# Mutations at the interface of a nanobody with a plasmid stabilization protein

The target was a bacterial plasmid stabilization protein. Its site comprised the face of a β-sheet, the neighbouring C-terminal helix and the short tail that followed it.

Target sequence: MILKNVGSVPQTPIYLPEARNAVKKLPPAIKPSVKHGIERFINHPFDGKELVDELSSFRSIAIGKYRIIYMIIEKQRLIEIYFIGHRRDVYMSFKELLEKINKSPF

Starting nanobody (VHH) sequence: EVQLVESGGGLVQAGGSLRLSCAASGSITSFLLTRWYRQAPGKQRELVASISSGGRTEYVDSVKGRFTISRDNAENTLYLQMNSLKPEDTAVYYCWDQYARLAGGEYWGQGTQVTVSS

Co-folded model of the target and the binder:
């Protein structure tokens, strides 16, 4: 039996609204591979790259040309997916989302 | 669902101190960027203090040196320590967290009234 330290029971991650919308907008040709990649990563959530600077609370994983920005909530054994996008602009777009929220909190 | 609840307000004489608390409920497990705002009667809600997920703090000039924002991640609670209070600090104080907006809500609590008398 292979020992595992994390995620003894797989669970569906929580998609925050921007990530949920991004999944709906994925090109049909790549949507299955992105969904499959997400299903695999939830069993190994610490494999993602820790982000830096204003994104330091987040991690990202690569699925082809796409990137998934997420957080691990260890106390509750949850994975929250915040943003999904093409590697070309995903980090800039997520930073812009955070700035928009910060400038217009209402 | 995320709910923020402010407490700790009250009536205090000028020069006094109060400590405000903001408790998070629901699925918030850590704060991201969190802030205190205040709104005096007839005025717009204004930023008072903020603390980032990494602990970096910022303050509006009028409270700098008198107010201290802090966070207890174990208790999921944000604090605002207010010292050397002035009548112009009288307002309803609100907490805010970036997570609530990312989670699809704009969850302002009812706020907590701070009244500073001469």
């Amino acid at each position: 039996m292979i020992l595992k330290n994390v995620g003894s029971v797989p669970q569906t991650p929580i998609y925050l609204p921007e990530a949920r919308n991004a999944v709906k907008k994925l090109p049909p040709a790549i949507k299955p591979s992105v969904k499959h990649g997400i299903e695999r990563f939830i069993n190994h959530p610490f494999d993602g790259k820790e982000l830096v600077d204003e994104l330091s609370s987040f991690r990202s994983i690569a699925i082809g040309k796409y990137r998934i920005i997420y957080m691990i909530i260890e106390k509750q054994r949850l994975i929250e997916i915040y943003f999904i996008g093409h590697r070309r602009d995903v980090y800039m777009s997520f930073k812009e989302l955070l700035e928009k929220i910060n400038k217009s909190p209402f | 669902e995320v709910q923020l609840v402010e407490s700790g307000g009250g009536l205090v004489q000028a020069g006094g101190s109060l400590r405000l608390s903001c408790a998070a409920s629901g699925s918030i497990t850590s704060f991201l960027l969190t802030r205190w705002y205040r709104q005096a009667p007839g005025k717009q809600r204004e930023l008072v203090a903020s603390i980032s997920s990494g602990g970096r703090t910022e303050y509006v000039d009028s409270v700098k040196g008198r107010f201290t924002i802090s966070r207890d991640n174990a208790e999921n609670t944000l604090y605002l320590q207010m010292n050397s209070l002035k009548p112009e600090d009288t307002a309803v104080y609100y907490c805010w967290d970036q997570y609530a907006r990312l989670a699809g809500g704009e969850y302002w609590g009812q706020g907590t009234q701070v009244t500073v008398s001469s």

Numbering was sequential along each chain and followed no antibody scheme. Structures and effects on binding alike came from computational prediction, and none was measured. Each design was made by mutating the baseline, the best nanobody up to that point, and was compared with it.

## The binder loops and the target's C-terminal region

Design 1 carried S27Y+R35Y in CDR1. Ser27 had grazed target Gln76, while Arg35 had rested against target Asn102 and hydrogen-bonded to its backbone. The design ranked lower than the starting nanobody and could not be placed reliably on the target. Tyrosine may have been unable to reproduce the arginine's backbone bond.

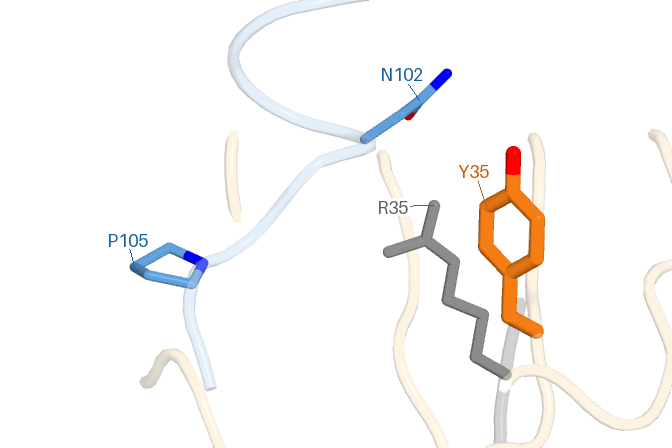
R35Y beside target Asn102 and Pro105, with the old side chain in gray, the new one in orange and target residues in blue. The close-ups each come from a single predicted structure, whose polar contacts are dashed; the text goes by what most predictions agree on, which may be fewer bonds.

Design 2 combined T29S+S53R+W96F, one mutation in each CDR. Thr29 had contacted target Ile73 and Gln76, Ser53 had hydrogen-bonded to target Ser57, and Trp96 had covered target Ile101 and Pro105, bonding to the proline's backbone. The predicted effect was negative, and the binding geometry was uncertain. Smaller side chains at 29 and 96 plausibly cost packing, although Arg53 could also have contributed.

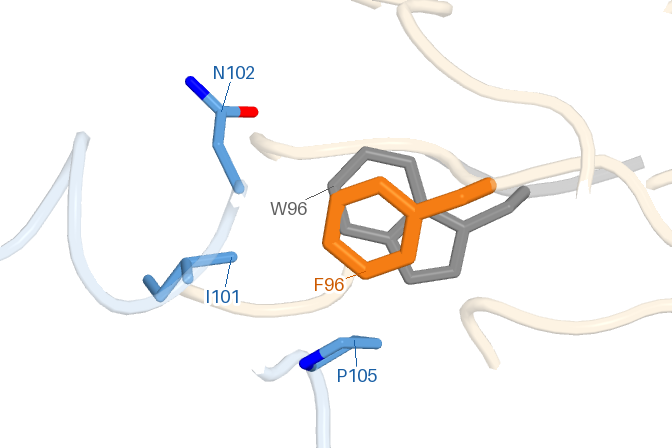
W96F beside target Ile101, Asn102 and Pro105.

Design 3 introduced A103G+E106D in CDR3, where Ala103 had brushed target Leu16 and Pro17 and Glu106 had made no lasting contact. It ranked far lower, with no dependable model of the complex. Such sparse contacts did not explain the loss, though glycine might have loosened the loop.

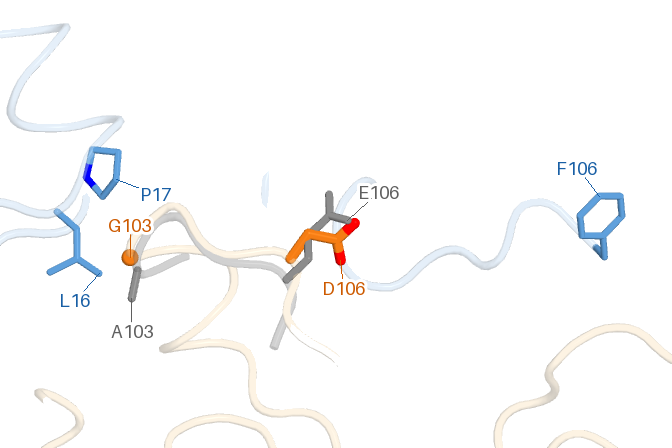
A103G+E106D with target Leu16, Pro17 and Phe106.

Design 4 carried I28F+T34S, at two CDR1 positions without persistent target contacts. It outperformed the starting nanobody in silico and became the baseline. Phe28 only grazed target Gln76, and Ser34 remained out of contact. The backbone of binder Thr29 gained a hydrogen bond to target Gln76, while binder Trp96 lost its bond to target Pro105. The benefit was probably indirect, perhaps through a shift of CDR1.

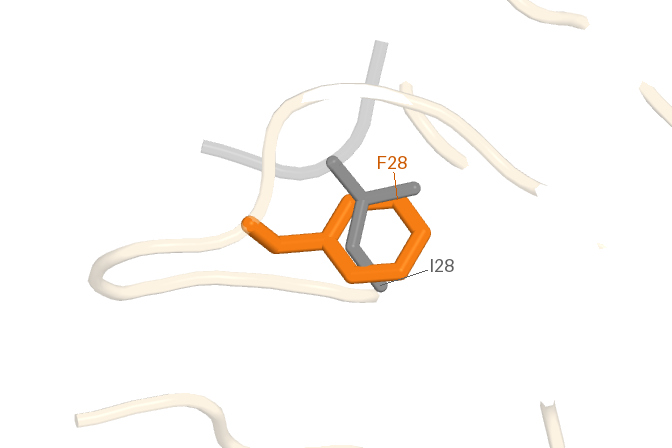
I28F, with no target residue near enough to be drawn.

## Contacts around target Glu80, Ile101 and Asn102

Design 5 paired T29S+Y99H. Both original residues had lain against target Glu80 and hydrogen-bonded to it. Thr29 had also made the backbone bond to target Gln76, and Tyr99, in CDR3, had contacted target Tyr82. The design was far inferior by the score and had no well-defined pose. Both replacements could still donate hydrogen bonds, suggesting that reach and packing also mattered.

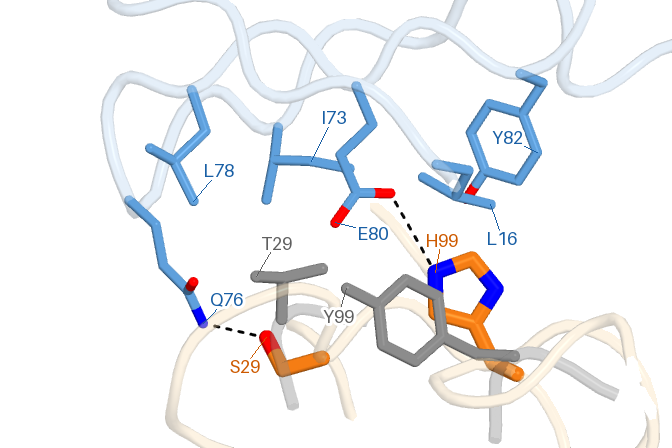
T29S+Y99H near target Gln76, Glu80 and Tyr82.

Design 6 combined L33S+Q98P+Y99H. Leu33 had lightly touched target Asn102, Gln98 had hydrogen-bonded to it, and Tyr99 had engaged target Glu80 and Tyr82. The predicted effect was strongly negative, and no reliable complex emerged. Proline lacks a hydrogen-bonding side chain and may have distorted CDR3, but its effect was not isolated.

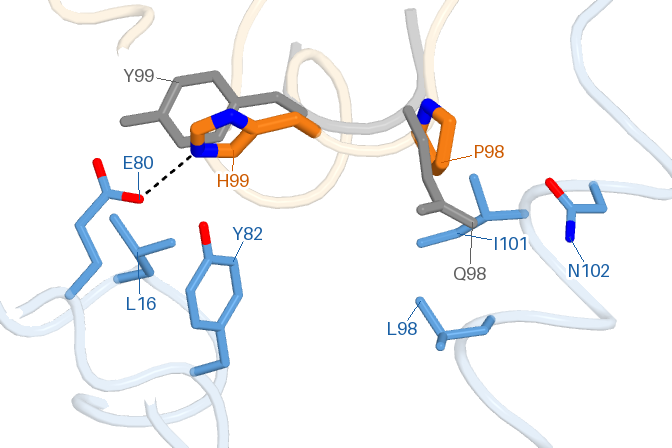
Q98P+Y99H near target Glu80, Tyr82 and Asn102.

In design 7, T29R+Q98L+G104N replaced the threonine bonded to target Gln76 and Glu80, the glutamine bonded to target Asn102, and a CDR3 glycine skimming target Pro17. It underperformed the baseline in silico by a wide margin, and its placement was uncertain. Leucine could not supply the polar contact, and the two larger residues may have crowded the site.

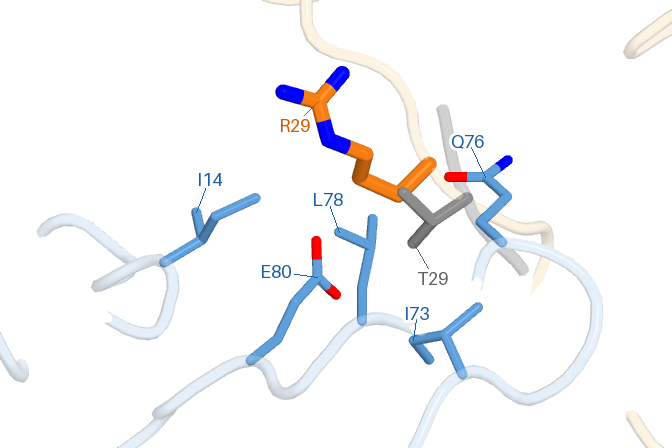
T29R near target Gln76, Leu78 and Glu80.

Design 8 carried T29K+Q98N, again altering the partners of target Gln76, Glu80 and Asn102. It ranked lower. Asn98 kept the bond to target Asn102, and binder Leu33 gained packing there. Lys29 lay against target Leu78 and Glu80 without either of threonine's hydrogen bonds, and binder Tyr99 lost its packing with target Tyr82. A positive charge beside the glutamate apparently did not make up for these losses.

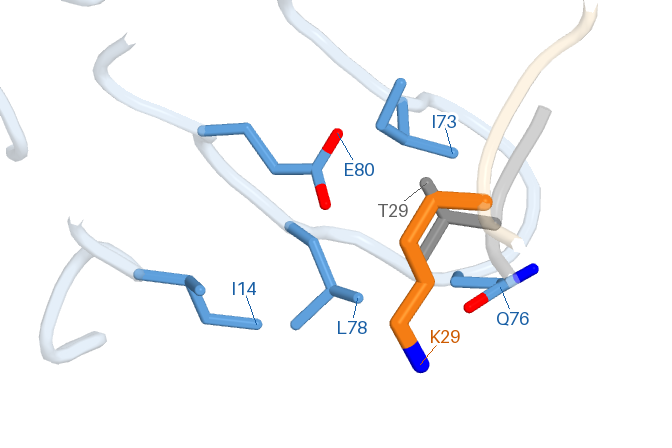
T29K near target Gln76, Leu78 and Glu80.

Design 9 introduced W96L+R101N in CDR3. Both original side chains had leaned on target Ile101, and Trp96 also on target Asn102. The design ranked far lower and yielded no trustworthy pose. Shortening both probably left this end of the helix poorly covered.

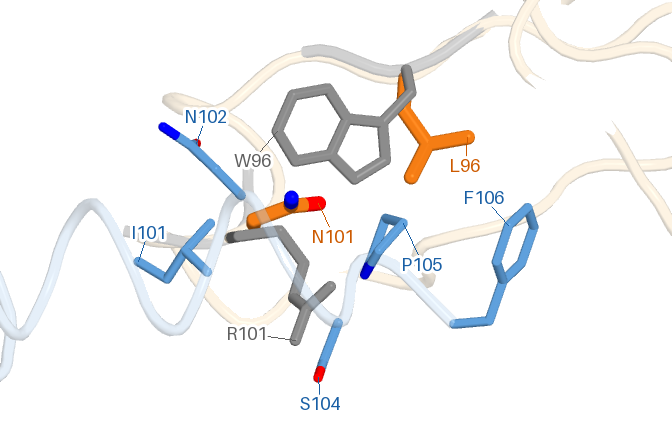
W96L+R101N superimposed on the baseline pose, near target Ile101, Asn102 and Pro105.

Design 10, T29I+R101A, changed the threonine bonded to target Gln76 and Glu80 and the arginine lying on target Ile101. It was inferior by the score. Ala101 still reached target Ile101, while Ile29 contacted target Leu78 and Glu80 without hydrogen bonds. Binder Tyr99 also lost its bond to that glutamate, so the likely cost was a carboxylate deprived of hydroxyl partners.

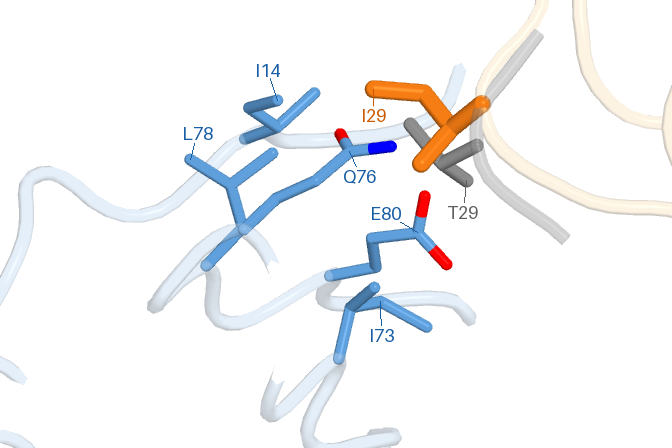
T29I near target Ile73, Leu78 and Glu80.

## The hydrophobic surface of the sheet and helix

Design 11 carried L33K+L102V. Leu33 had grazed target Asn102, and Leu102, in CDR3, had nestled among target Tyr82, Leu97, Leu98 and Ile101. The predicted effect was strongly negative, with the pose unresolved. Valine may have been too short for this hydrophobic patch, and the lysine's charge may have added a penalty.

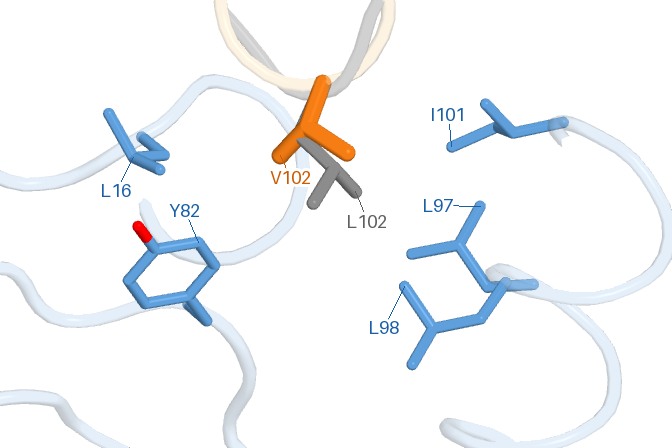
L102V among target Tyr82, Leu97, Leu98 and Ile101.

Design 12 paired S30I+Q98T. Ser30, in CDR1, had made marginal contact with target Met71 and Ile73, and Gln98 had hydrogen-bonded to target Asn102. The design ranked higher, and both mutations were carried forward. Ile30 now packed against both strand residues, Thr98 kept the bond to target Asn102, and binder Leu33 gained packing there, although binder Thr29 lost its backbone bond to target Gln76. Added hydrophobic contact was a plausible reason, but neither mutation was tested alone.

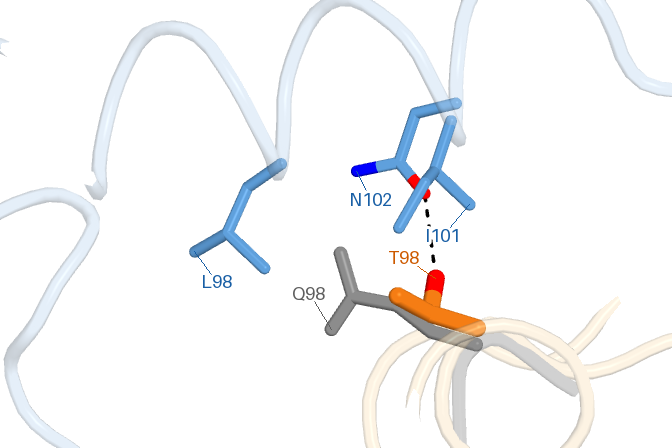
Q98T beside target Leu98, Ile101 and Asn102.

Design 13 introduced L32D+Y107F. Leu32, in CDR1, had brushed target Phe58 and Met71, whereas Tyr107, in CDR3, had no stable contact. The design was far inferior by the score and could not be positioned with confidence. A carboxylate facing nonpolar side chains seemed the likelier cause.

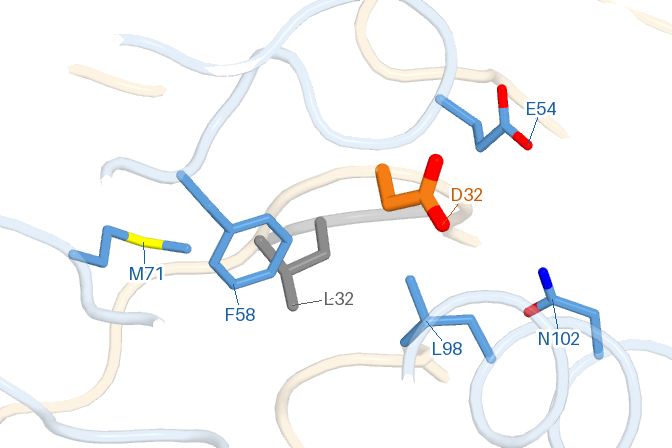
L32D near target Glu54, Phe58 and Met71.

Design 14 combined S53G+Y99L+L102E. Ser53 had bonded to target Ser57, Tyr99 had engaged target Glu80 and Tyr82, and Leu102 had sat against target Tyr82, Leu98 and Ile101. It ranked far below the baseline, with no credible pose. Removing two hydroxyl groups and bringing a charge to the hydrophobic patch could each have contributed.

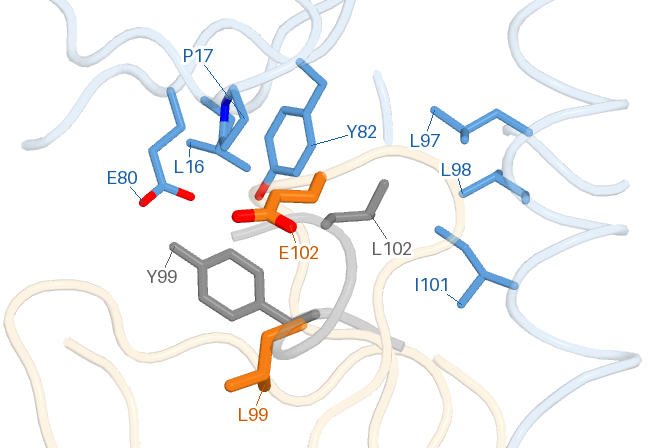
Y99L+L102E superimposed on the baseline pose, near target Glu80, Tyr82, Leu98 and Ile101.

## The flanks and centre of the site

Design 15 carried S53F+A100L+Y107K. Ser53, in CDR2, had hydrogen-bonded to target Ser57, while the two CDR3 residues had lacked steady contacts. The design was superior by the score and became the baseline. Phe53 traded the bond for packing against target Ser57 and Met71. Leu100 contacted target Phe106, which Lys107 also grazed, and binder Trp96 gained packing on that ring as framework Arg45 lost it. Binder Arg101 gained bonds to the backbone of target Ser104 and Pro105. Fuller coverage of both flanks probably explained the joint benefit.

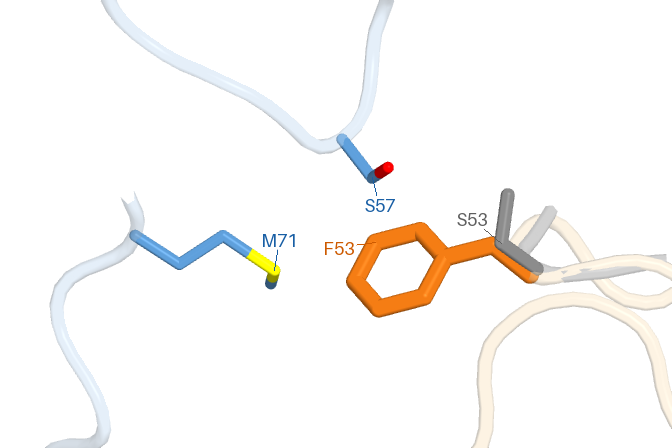
S53F beside target Ser57 and Met71.

Design 16 paired T29N+L102W. Thr29 had contacted target Ile73 and bonded to target Glu80, and Leu102 had rested on target Tyr82, Leu98 and Ile101. The design greatly underperformed in silico. Yet Asn29 bonded to target Gln76 and Glu80, and Trp102 kept leucine's partners, reached target Leu16 and Pro17, and bonded to target Glu18. Among other shifts, binder Phe53 left target Ser57 and Met71 for Phe58, and binder Asn73 lost a backbone bond to target Lys75. The contacts did not readily explain so large a drop, though the bulky indole may have displaced the nanobody.

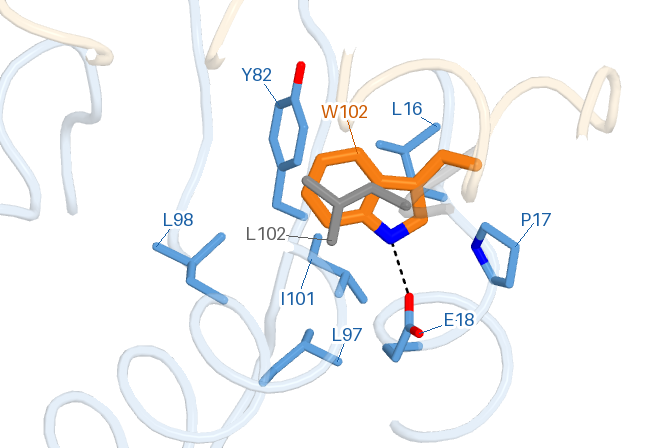
L102W among target Leu16, Pro17, Glu18, Tyr82 and Ile101.

Design 17 combined L32Y+F53L+R101P. Leu32 had packed against target Phe58 and Met71, and Phe53 against target Ser57 and Met71. Arg101 had lain along target Ile101 and the tail, bonding to the tail's backbone. The predicted effect was strongly negative, and the geometry was uncertain. Proline could not donate those bonds, and the other mutations may have disturbed packing around the methionine.

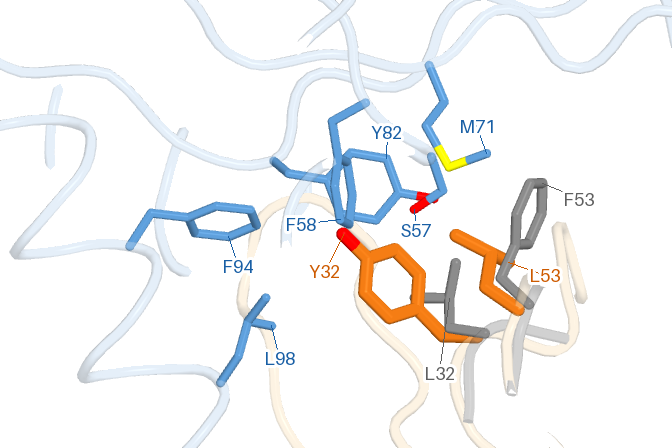
L32Y+F53L superimposed on the baseline pose, near target Ser57, Phe58 and Met71.

## The interface as a whole

Design 15 was the best overall, carrying I28F+S30I+T34S+S53F+Q98T+A100L+Y107K relative to the start. It ranked far higher than the starting nanobody, and its interface was predicted with confidence.

Final sequence: EVQLVESGGGLVQAGGSLRLSCAASGSFTIFLLSRWYRQAPGKQRELVASISFGGRTEYVDSVKGRFTISRDNAENTLYLQMNSLKPEDTAVYYCWDTYLRLAGGEKWGQGTQVTVSS

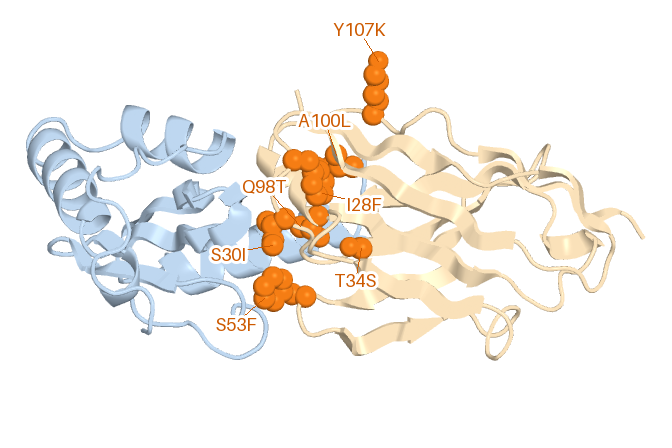
The final complex, with the target in pale blue, the binder in pale orange and side chains differing from the start as orange spheres.

The predictions favored broad hydrophobic coverage. Binder Ile30, Leu32 and Phe53 surrounded target Met71, a medium-sized leucine at binder position 102 met target Tyr82, Leu98 and Ile101, and binder Trp96 and Leu100, with framework Tyr37 and Trp108, covered the target's Pro105–Phe106 tail. They also favored specific polar partners: the hydroxyl-bearing Thr29 and Tyr99 for target Glu80, Arg35 and Thr98 for target Asn102, and Arg101 for the tail's backbone.

The predictions disfavored designs that put acidic residues at binder positions 32 or 102, resized Leu102, shortened Trp96 or Arg101, or replaced Thr29 or Tyr99. Because every design carried several mutations, these preferences for individual positions remained inferences.